The target was a PilZ domain-containing protein from Leptospira.

Target sequence: MADSKQSIFSDSYSKYGGAKQKRKDARVKLDVPCTVELVKTKTGPVTGHLSDLGTGGLAFQTTAIFYEGDHVKIQFSLNQNPLEIMGTVHRTAGKTTSVIFKPLAASEHQIVQEFIHKHYFDPKLKK

Starting minibinder: NRLQRQMDAIDRRGRRAKRELYRELRRLRRQGPQADEAIRRLLDTAWDEMMRLRDEWHRLERQLRRQQRQQQ

Folding the sequences together gives this model.
């Protein structure tokens, strides 16, 4: 298969959930540093790493403990675009904490969606 | 092979849609923050189209692999 031309679609299945990936629920896997802070208690930020990201939520890994229902502020950068996103902890499992976003502002949504779009359809960014 | 030609056509449509997306993004970004909602809708629309094309491309790829196995 040395003469195959690489399709913009060939890598988008194997990396991001195959045929079962819903278009509006797309998540990308990543390892991006973040800080997370409880909104109401002001206990100070903790560090972690995003493990996946979509337009409706994310998951991060940390040694700190969060509980379902906690309101959090999450700060990180995508392609040098700083983001500060509010959300609610949906689930914790092991070291992973899942968060559902408050509805994103249009500017936030476009940064996240463009990042996801590039990760699915721009092969040079997947290296 | 007809399956490969169909897959190539879908890939060309995807590449064209991608170029059109980034051209329109550049145009809207020049308008400043008041274009943010238009940019959001553009990205959502382009995403839906690209995912439809992706799903069809992979459907055809599975058919091509089955065809190749049947020729053993």
């Amino acid at each position: 298969m040395a003469d195959s031309k690489q399709s913009i679609f060939s890598d988008s299945y194997s990396k991001y959930g195959g045929a079962k990936q819903k278009r509006k629920d797309a998540r990308v896997k990543l390892d991006v540093p973040c800080t997370v802070e409880l909104v109401k208690t002001k206990t100070g930020p903790v560090t972690g790493h995003l493990s996946d990201l979509g337009t409706g939520g994310l998951a991060f890994q940390t040694t700190a403990i969060f509980y379902e229902g906690d309101h959090v502020k999450i700060q990180f950068s995508l392609n040098q675009n700083p983001l500060e996103i509010m959300g609610t902890v949906h689930r914790t499992a092991g070291k992973t904490t899942s968060v559902i976003f408050k509805p994103l502002a249009a500017s936030e949504h476009q940064i996240v969606q463009e990042f996801i779009h590039k990760h699915y359809f721009d092969p040079k960014l997947k290296k | 092979n007809r399956l490969q030609r169909q897959m190539d056509a879908i890939d060309r449509r995807g590449r064209r849609a991608k170029r059109e997306l980034y051209r329109e993004l550049r145009r809207l970004r020049r308008q400043g923050p008041q274009a943010d909602e238009a940019i959001r809708r553009l990205l959502d629309t382009a995403w839906d189209e690209m995912m439809r094309l992706r799903d069809e491309w992979h459907r055809l790829e599975r058919q091509l692999r089955r065809q190749q196995r049947q020729q053993q």

Every structure and every verdict on binding here came from computation, not experiment.

The first mutant, with glutamine in place of Arg29 on the binder's first helix, was predicted to impair binding severely. Arg29 had formed a salt bridge with the target's Glu114, and without it the binder could not be placed reliably. Glutamine can donate hydrogen bonds but is shorter and neutral, so the loss of charge or reach was the likely cause.

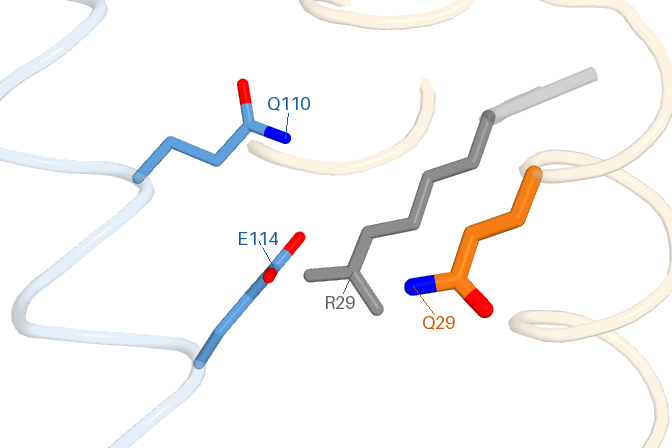
Glutamine (orange) in place of the binder's Arg29 (gray), with target residues Gln110 and Glu114 (blue). Each close-up shows one of several predicted models, with close polar atoms joined by dashes; the text follows the consensus of the predictions, so the two can differ.

Lysine in place of Arg54, on the second helix, ranked lower than the starting design. The arginine had lain against the target's Phe9, Ser12, Tyr13 and Phe121 and hydrogen-bonded to the backbone of its Gly18. The mutant's placement was uncertain. Since lysine kept the charge, the broad, flat guanidinium group probably offered something a small amine could not.

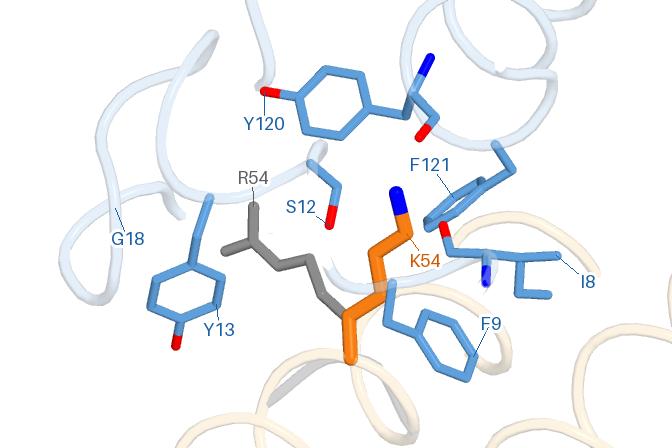
Lysine in place of Arg54, overlaid on the earlier pose, with target residues including Phe9, Tyr13, Gly18 and Phe121.

Asparagine in place of Trp47, also on the second helix, was computed to be highly unfavorable. The indole had nestled among the target's Arg23, Ala26, Ile116, His117, Tyr120 and Phe121, with a hydrogen bond to the Arg23 backbone. No dependable complex emerged for the mutant, presumably because a small amide could not fill that largely nonpolar site.

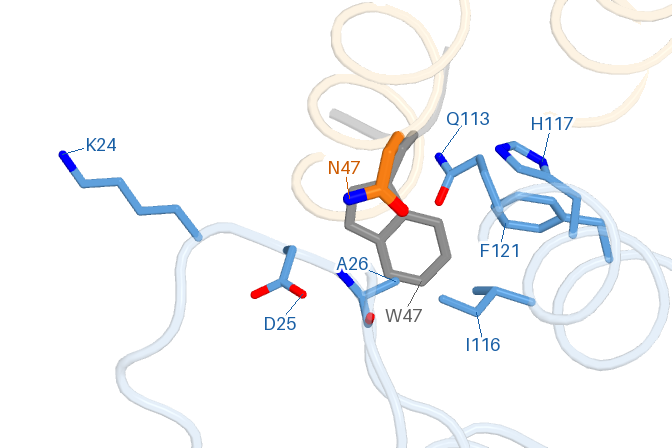
Asparagine in place of Trp47, near the target's Ala26, Ile116, His117 and Phe121.

A turn further along, lysine in place of Met50 ranked far lower. Methionine had rested against the rings of the target's Phe9, His117 and Phe121, a natural setting for a flexible, greasy side chain. The mutant gave no trustworthy arrangement, which may reflect the cost of burying a charge there.

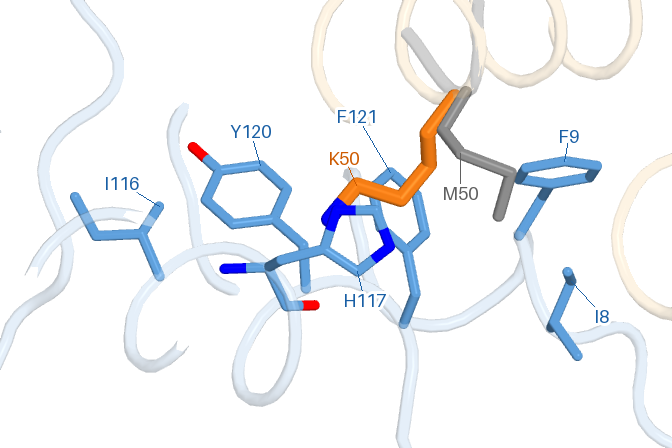
Lysine in place of Met50, overlaid on the earlier pose, near the target's Phe9, His117 and Phe121.

Phenylalanine in place of Arg15, on the first helix, ranked about level with the starting design, which remained the current lead. The ring kept arginine's contact with the target's Ile8 but gave up its hydrogen bond to the backbone of Gln6. Elsewhere, the binder's Leu43 lost touch with the target's Glu114. Either these contacts mattered little or the ring's packing made up for them.

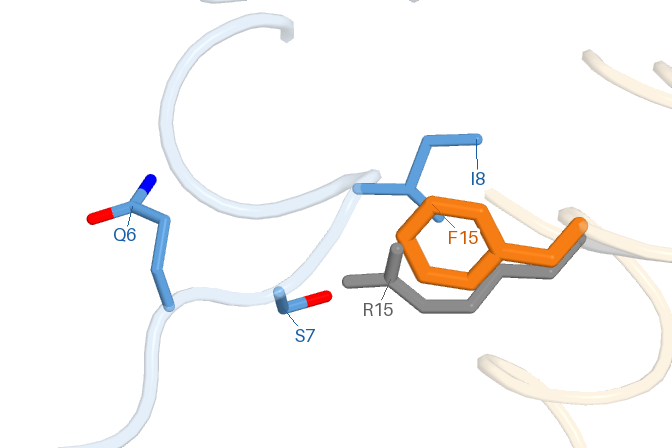
Phenylalanine in place of Arg15, beside the target's Gln6, Ser7 and Ile8.

With alanine in place of Lys18, on the same helix, binding was predicted to be greatly impaired. Lysine had reached across to hydrogen-bond with the backbone of the target's Phe121, and the trimmed binder found no convincing position. A methyl group was probably too short to engage the target from here.

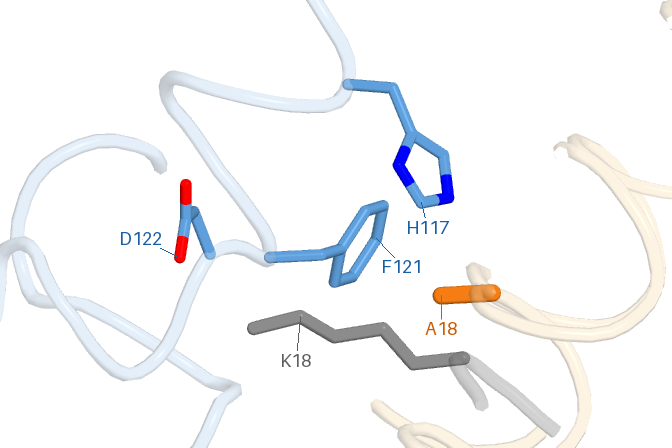
Alanine in place of Lys18, with the target's His117, Phe121 and Asp122.

Phenylalanine in place of Leu21 was computed to be strongly unfavorable. This first-helix leucine had leaned on the target's His117. The mutant's docking was too uncertain to interpret, though a larger, stiffer ring may have fitted poorly in the space leucine occupied.

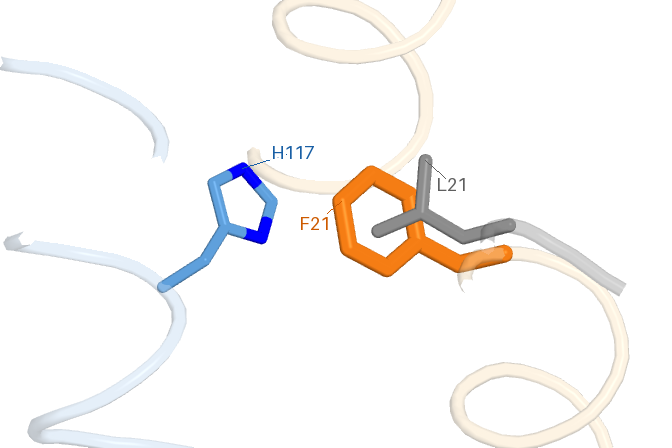
Phenylalanine in place of Leu21, next to the target's His117.

A double mutant, with phenylalanine in place of Leu25 on the first helix and glycine in place of Ala46 on the second, ranked far below the current lead. Leu25 had only grazed the target's Glu114, and Ala46 its His117, so lost contacts hardly explained why no reliable complex formed. The ring could have caused crowding, or glycine could have loosened its helix, but the effects could not be separated.

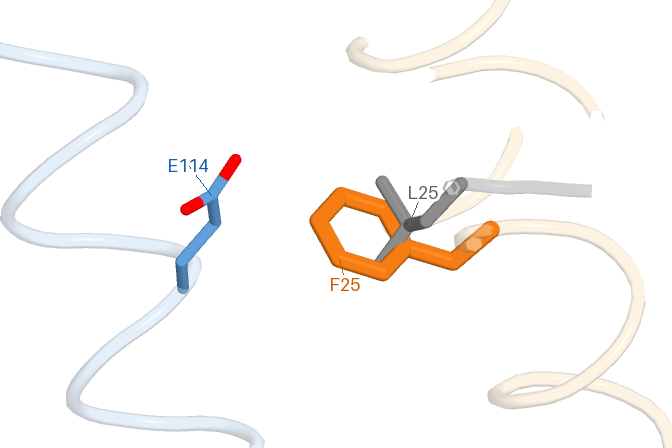
Phenylalanine in place of Leu25, with the target's Glu114.

Glutamate in place of Met51, on the second helix, was predicted to impair binding sharply. Methionine had made contact with the target's Arg23, Tyr120 and Phe121, whereas the mutant had no well-defined position. Although a carboxylate might have paired with that arginine, the neighboring aromatic rings apparently favored a nonpolar partner.

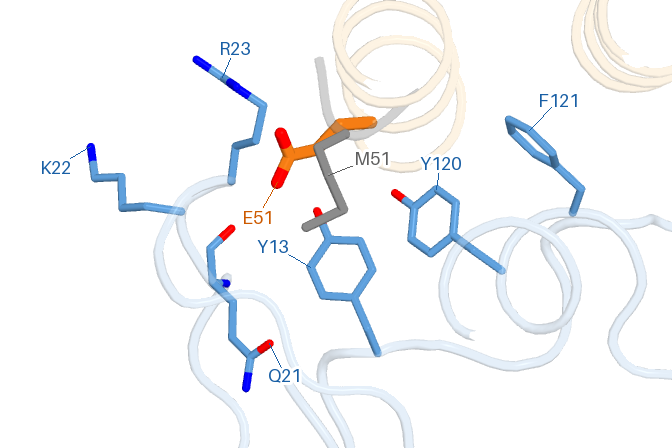
Glutamate in place of Met51, near the target's Arg23, Tyr120 and Phe121.

Asparagine in place of Ala46 together with histidine in place of Asp55, both on the second helix, ranked higher, and this mutant became the current lead. Where alanine had merely brushed the target's His117, asparagine hydrogen-bonded to it. Asp55 had scarcely reached the target's Tyr13, and histidine made no lasting contact. Meanwhile, the target's Arg23 lost its backbone hydrogen bond with the binder's Trp47 and its contact with the binder's Met51. The new bond to His117 was a plausible source of the gain, but neither swap was tested alone.

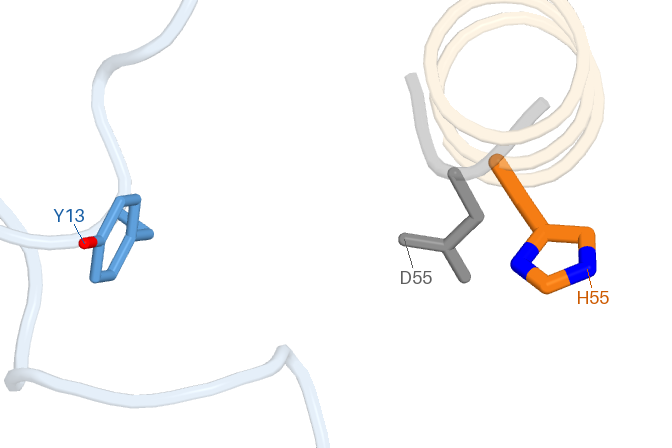
Histidine in place of Asp55, with the target's Tyr13.

On that background, valine in place of Ile10 on the first helix and alanine in place of Arg40 on the second were computed to be very unfavorable. Valine still met the target's Phe9, as isoleucine had, but alanine all but lost arginine's contact with the target's His109. A new salt bridge between the binder's Lys18 and the target's Asp122 did not compensate. Both swaps shortened a side chain, so thinner packing at either site could have been responsible.

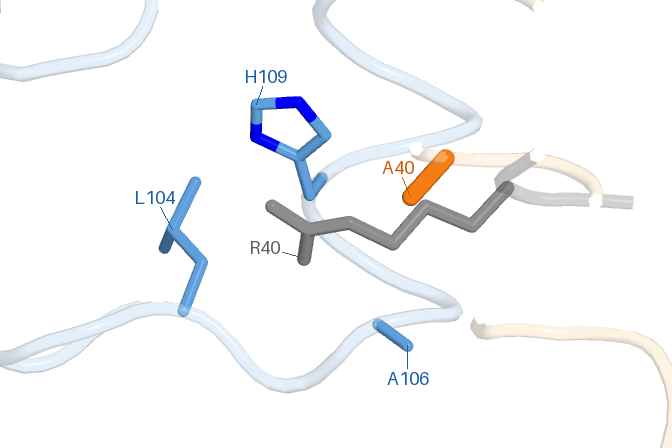
Alanine in place of Arg40, with the target's Leu104, Ala106 and His109.

Phenylalanine in place of Leu21, now made in the lead carrying Asn46 and His55, again ranked far lower. The ring touched the target's His117 just as leucine had, but the binder shifted and its Arg54 lost a contact with the target's Tyr120. This suggested that the extra bulk could be housed only by disturbing the wider fit.

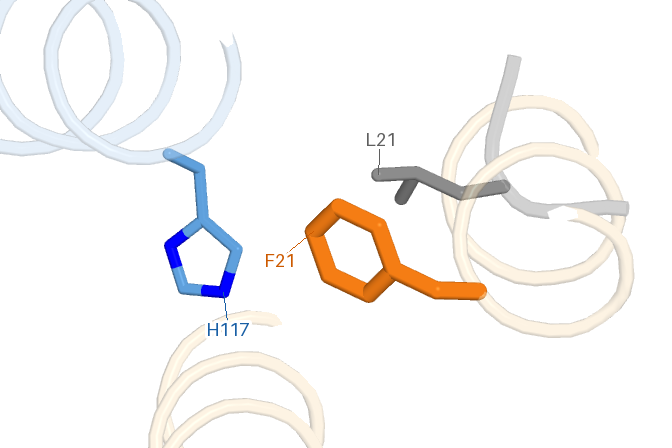
Phenylalanine in place of Leu21, shown with the target's His117.

Phenylalanine in place of Leu43, on the second helix, was predicted to improve binding and was carried forward. In the current lead, leucine had touched the target's Gln110 and Gln113, while the ring lay further along that target helix, against Gln113, Glu114 and His117. The binder's Asp36 also gained contact with the target's Ala106, and its Arg54 formed a salt bridge with the target's Asp11. A broad aromatic face seemed to cover this stretch of helix better than a branched aliphatic chain.

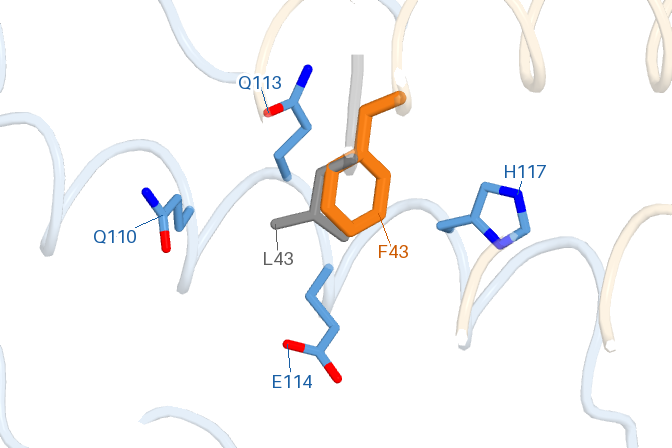
Phenylalanine in place of Leu43, with the target's Gln110, Gln113, Glu114 and His117.

Tyrosine in place of Lys18 was computed to be favorable and joined the current lead. Lysine's hydrogen bond to the backbone of the target's Phe121 gave way to packing against its His117, Phe121, Asp122 and Pro123. The binder's Tyr22 also settled against that histidine, although its Arg54 lost the salt bridge to the target's Asp11. Taken with the alanine result, this implied that position 18 needed enough size to reach the target, and that a ring's surface served better than a charged tip.

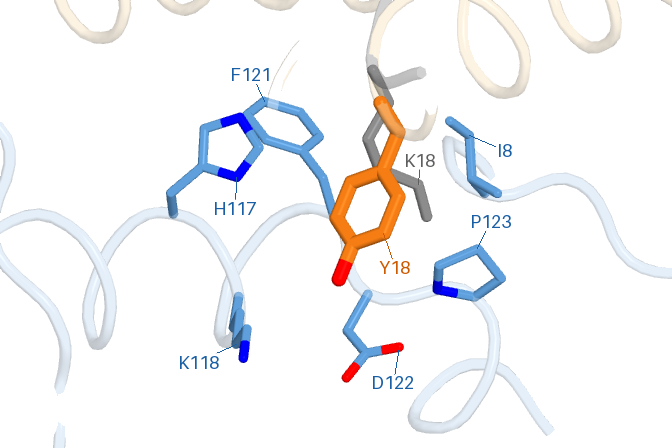
Tyrosine in place of Lys18, near the target's His117, Phe121, Asp122 and Pro123.

Phenylalanine in place of Leu25, this time alone, was predicted to impair binding heavily. Leucine had made only glancing contact with the target's Glu114, and the ring found no stable partner on the target. The binder moved, losing the salt bridge from its Arg29 to Glu114, the hydrogen bond from its Arg15 to the target's Gln6 backbone, and the packing of its Met51 on the target's Phe121. Even at the margin of the interface, added bulk could apparently unseat the binder.

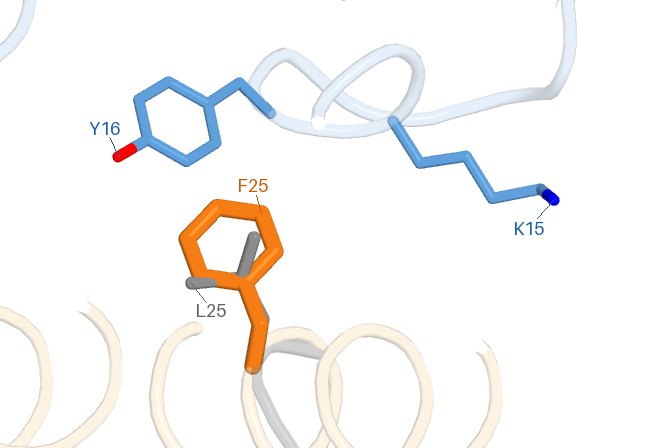
Phenylalanine in place of Leu25, with the old binder overlaid on the new pose and the target's Lys15 and Tyr16 drawn.

Glutamine in place of Arg15 was computed to be roughly neutral and was not kept. Like phenylalanine earlier, it preserved the contact with the target's Ile8 and dropped the hydrogen bond to the Gln6 backbone. Similar outcomes from such different side chains argued that neither that bond nor the positive charge contributed much.

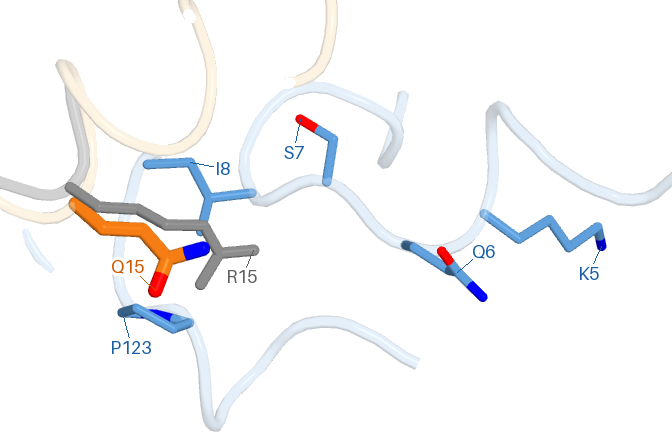
Glutamine in place of Arg15, near the target's Gln6, Ser7 and Ile8.

Histidine in place of Arg29, combined with aspartate in place of Arg40, ranked far lower than the current lead. Arg29 had paired with the target's Glu114 and Arg40 had rested on its His109, and with both gone the binder could not be positioned with any certainty. Histidine is short and mostly neutral, so it probably failed to sustain the salt bridge, in keeping with the glutamine result at position 29. The aspartate's share remained unknown.

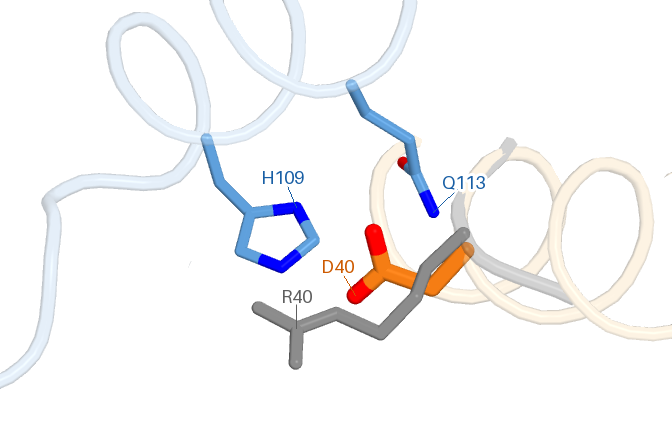
Aspartate in place of Arg40, overlaid on the earlier pose, with the target's His109 and Gln113.

The best design overall carried tyrosine in place of Lys18, phenylalanine in place of Leu43, asparagine in place of Ala46 and histidine in place of Asp55. It ranked far higher than the starting design, and its interface was predicted with confidence.

Final sequence: NRLQRQMDAIDRRGRRAYRELYRELRRLRRQGPQADEAIRRLFDTNWDEMMRLRHEWHRLERQLRRQQRQQQ

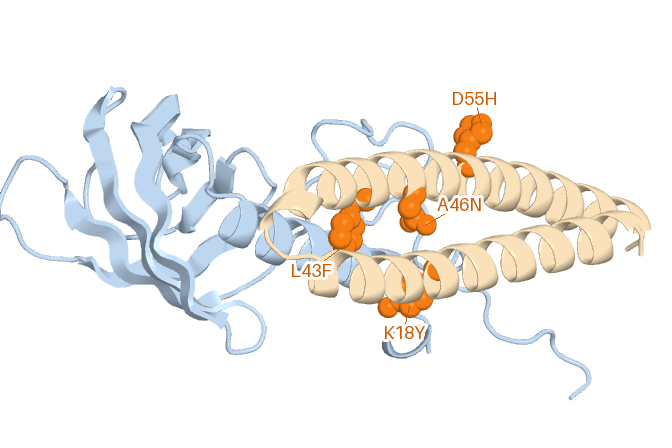
The final complex, with the target pale blue, the binder pale orange and the side chains that differ from the start as orange spheres.

The predictions favored a binder that surrounded the target's His117 and Phe121 with aromatic and nonpolar side chains. On the binder, that meant tryptophan at 47, whose hydrogen bond to the target's Arg23 backbone was back in the final model, along with methionines at 50 and 51, leucine at 21, tyrosine at 18 and phenylalanine at 43. Asparagine at 46 supplied a hydrogen bond to the target's His117, though its benefit was seen only alongside the binder's His55.

Around that core, the predictions preferred arginine at 29 to pair with the target's Glu114, and arginine over lysine at 54, beside the target's Phe9. Keeping the binder's Ile10 and Arg40 looked prudent, although they were changed only in double mutants. The binder's Asp11, Leu53, Trp57 and His58 also held the target loop around Phe9 but were never varied, while position 15 tolerated both an aromatic and a neutral polar replacement. The binder changes to avoid, by these predictions, were charges at 50 or 51, small side chains at 18 or 47, loss of the arginine at 29, and bulky rings at 21 or 25.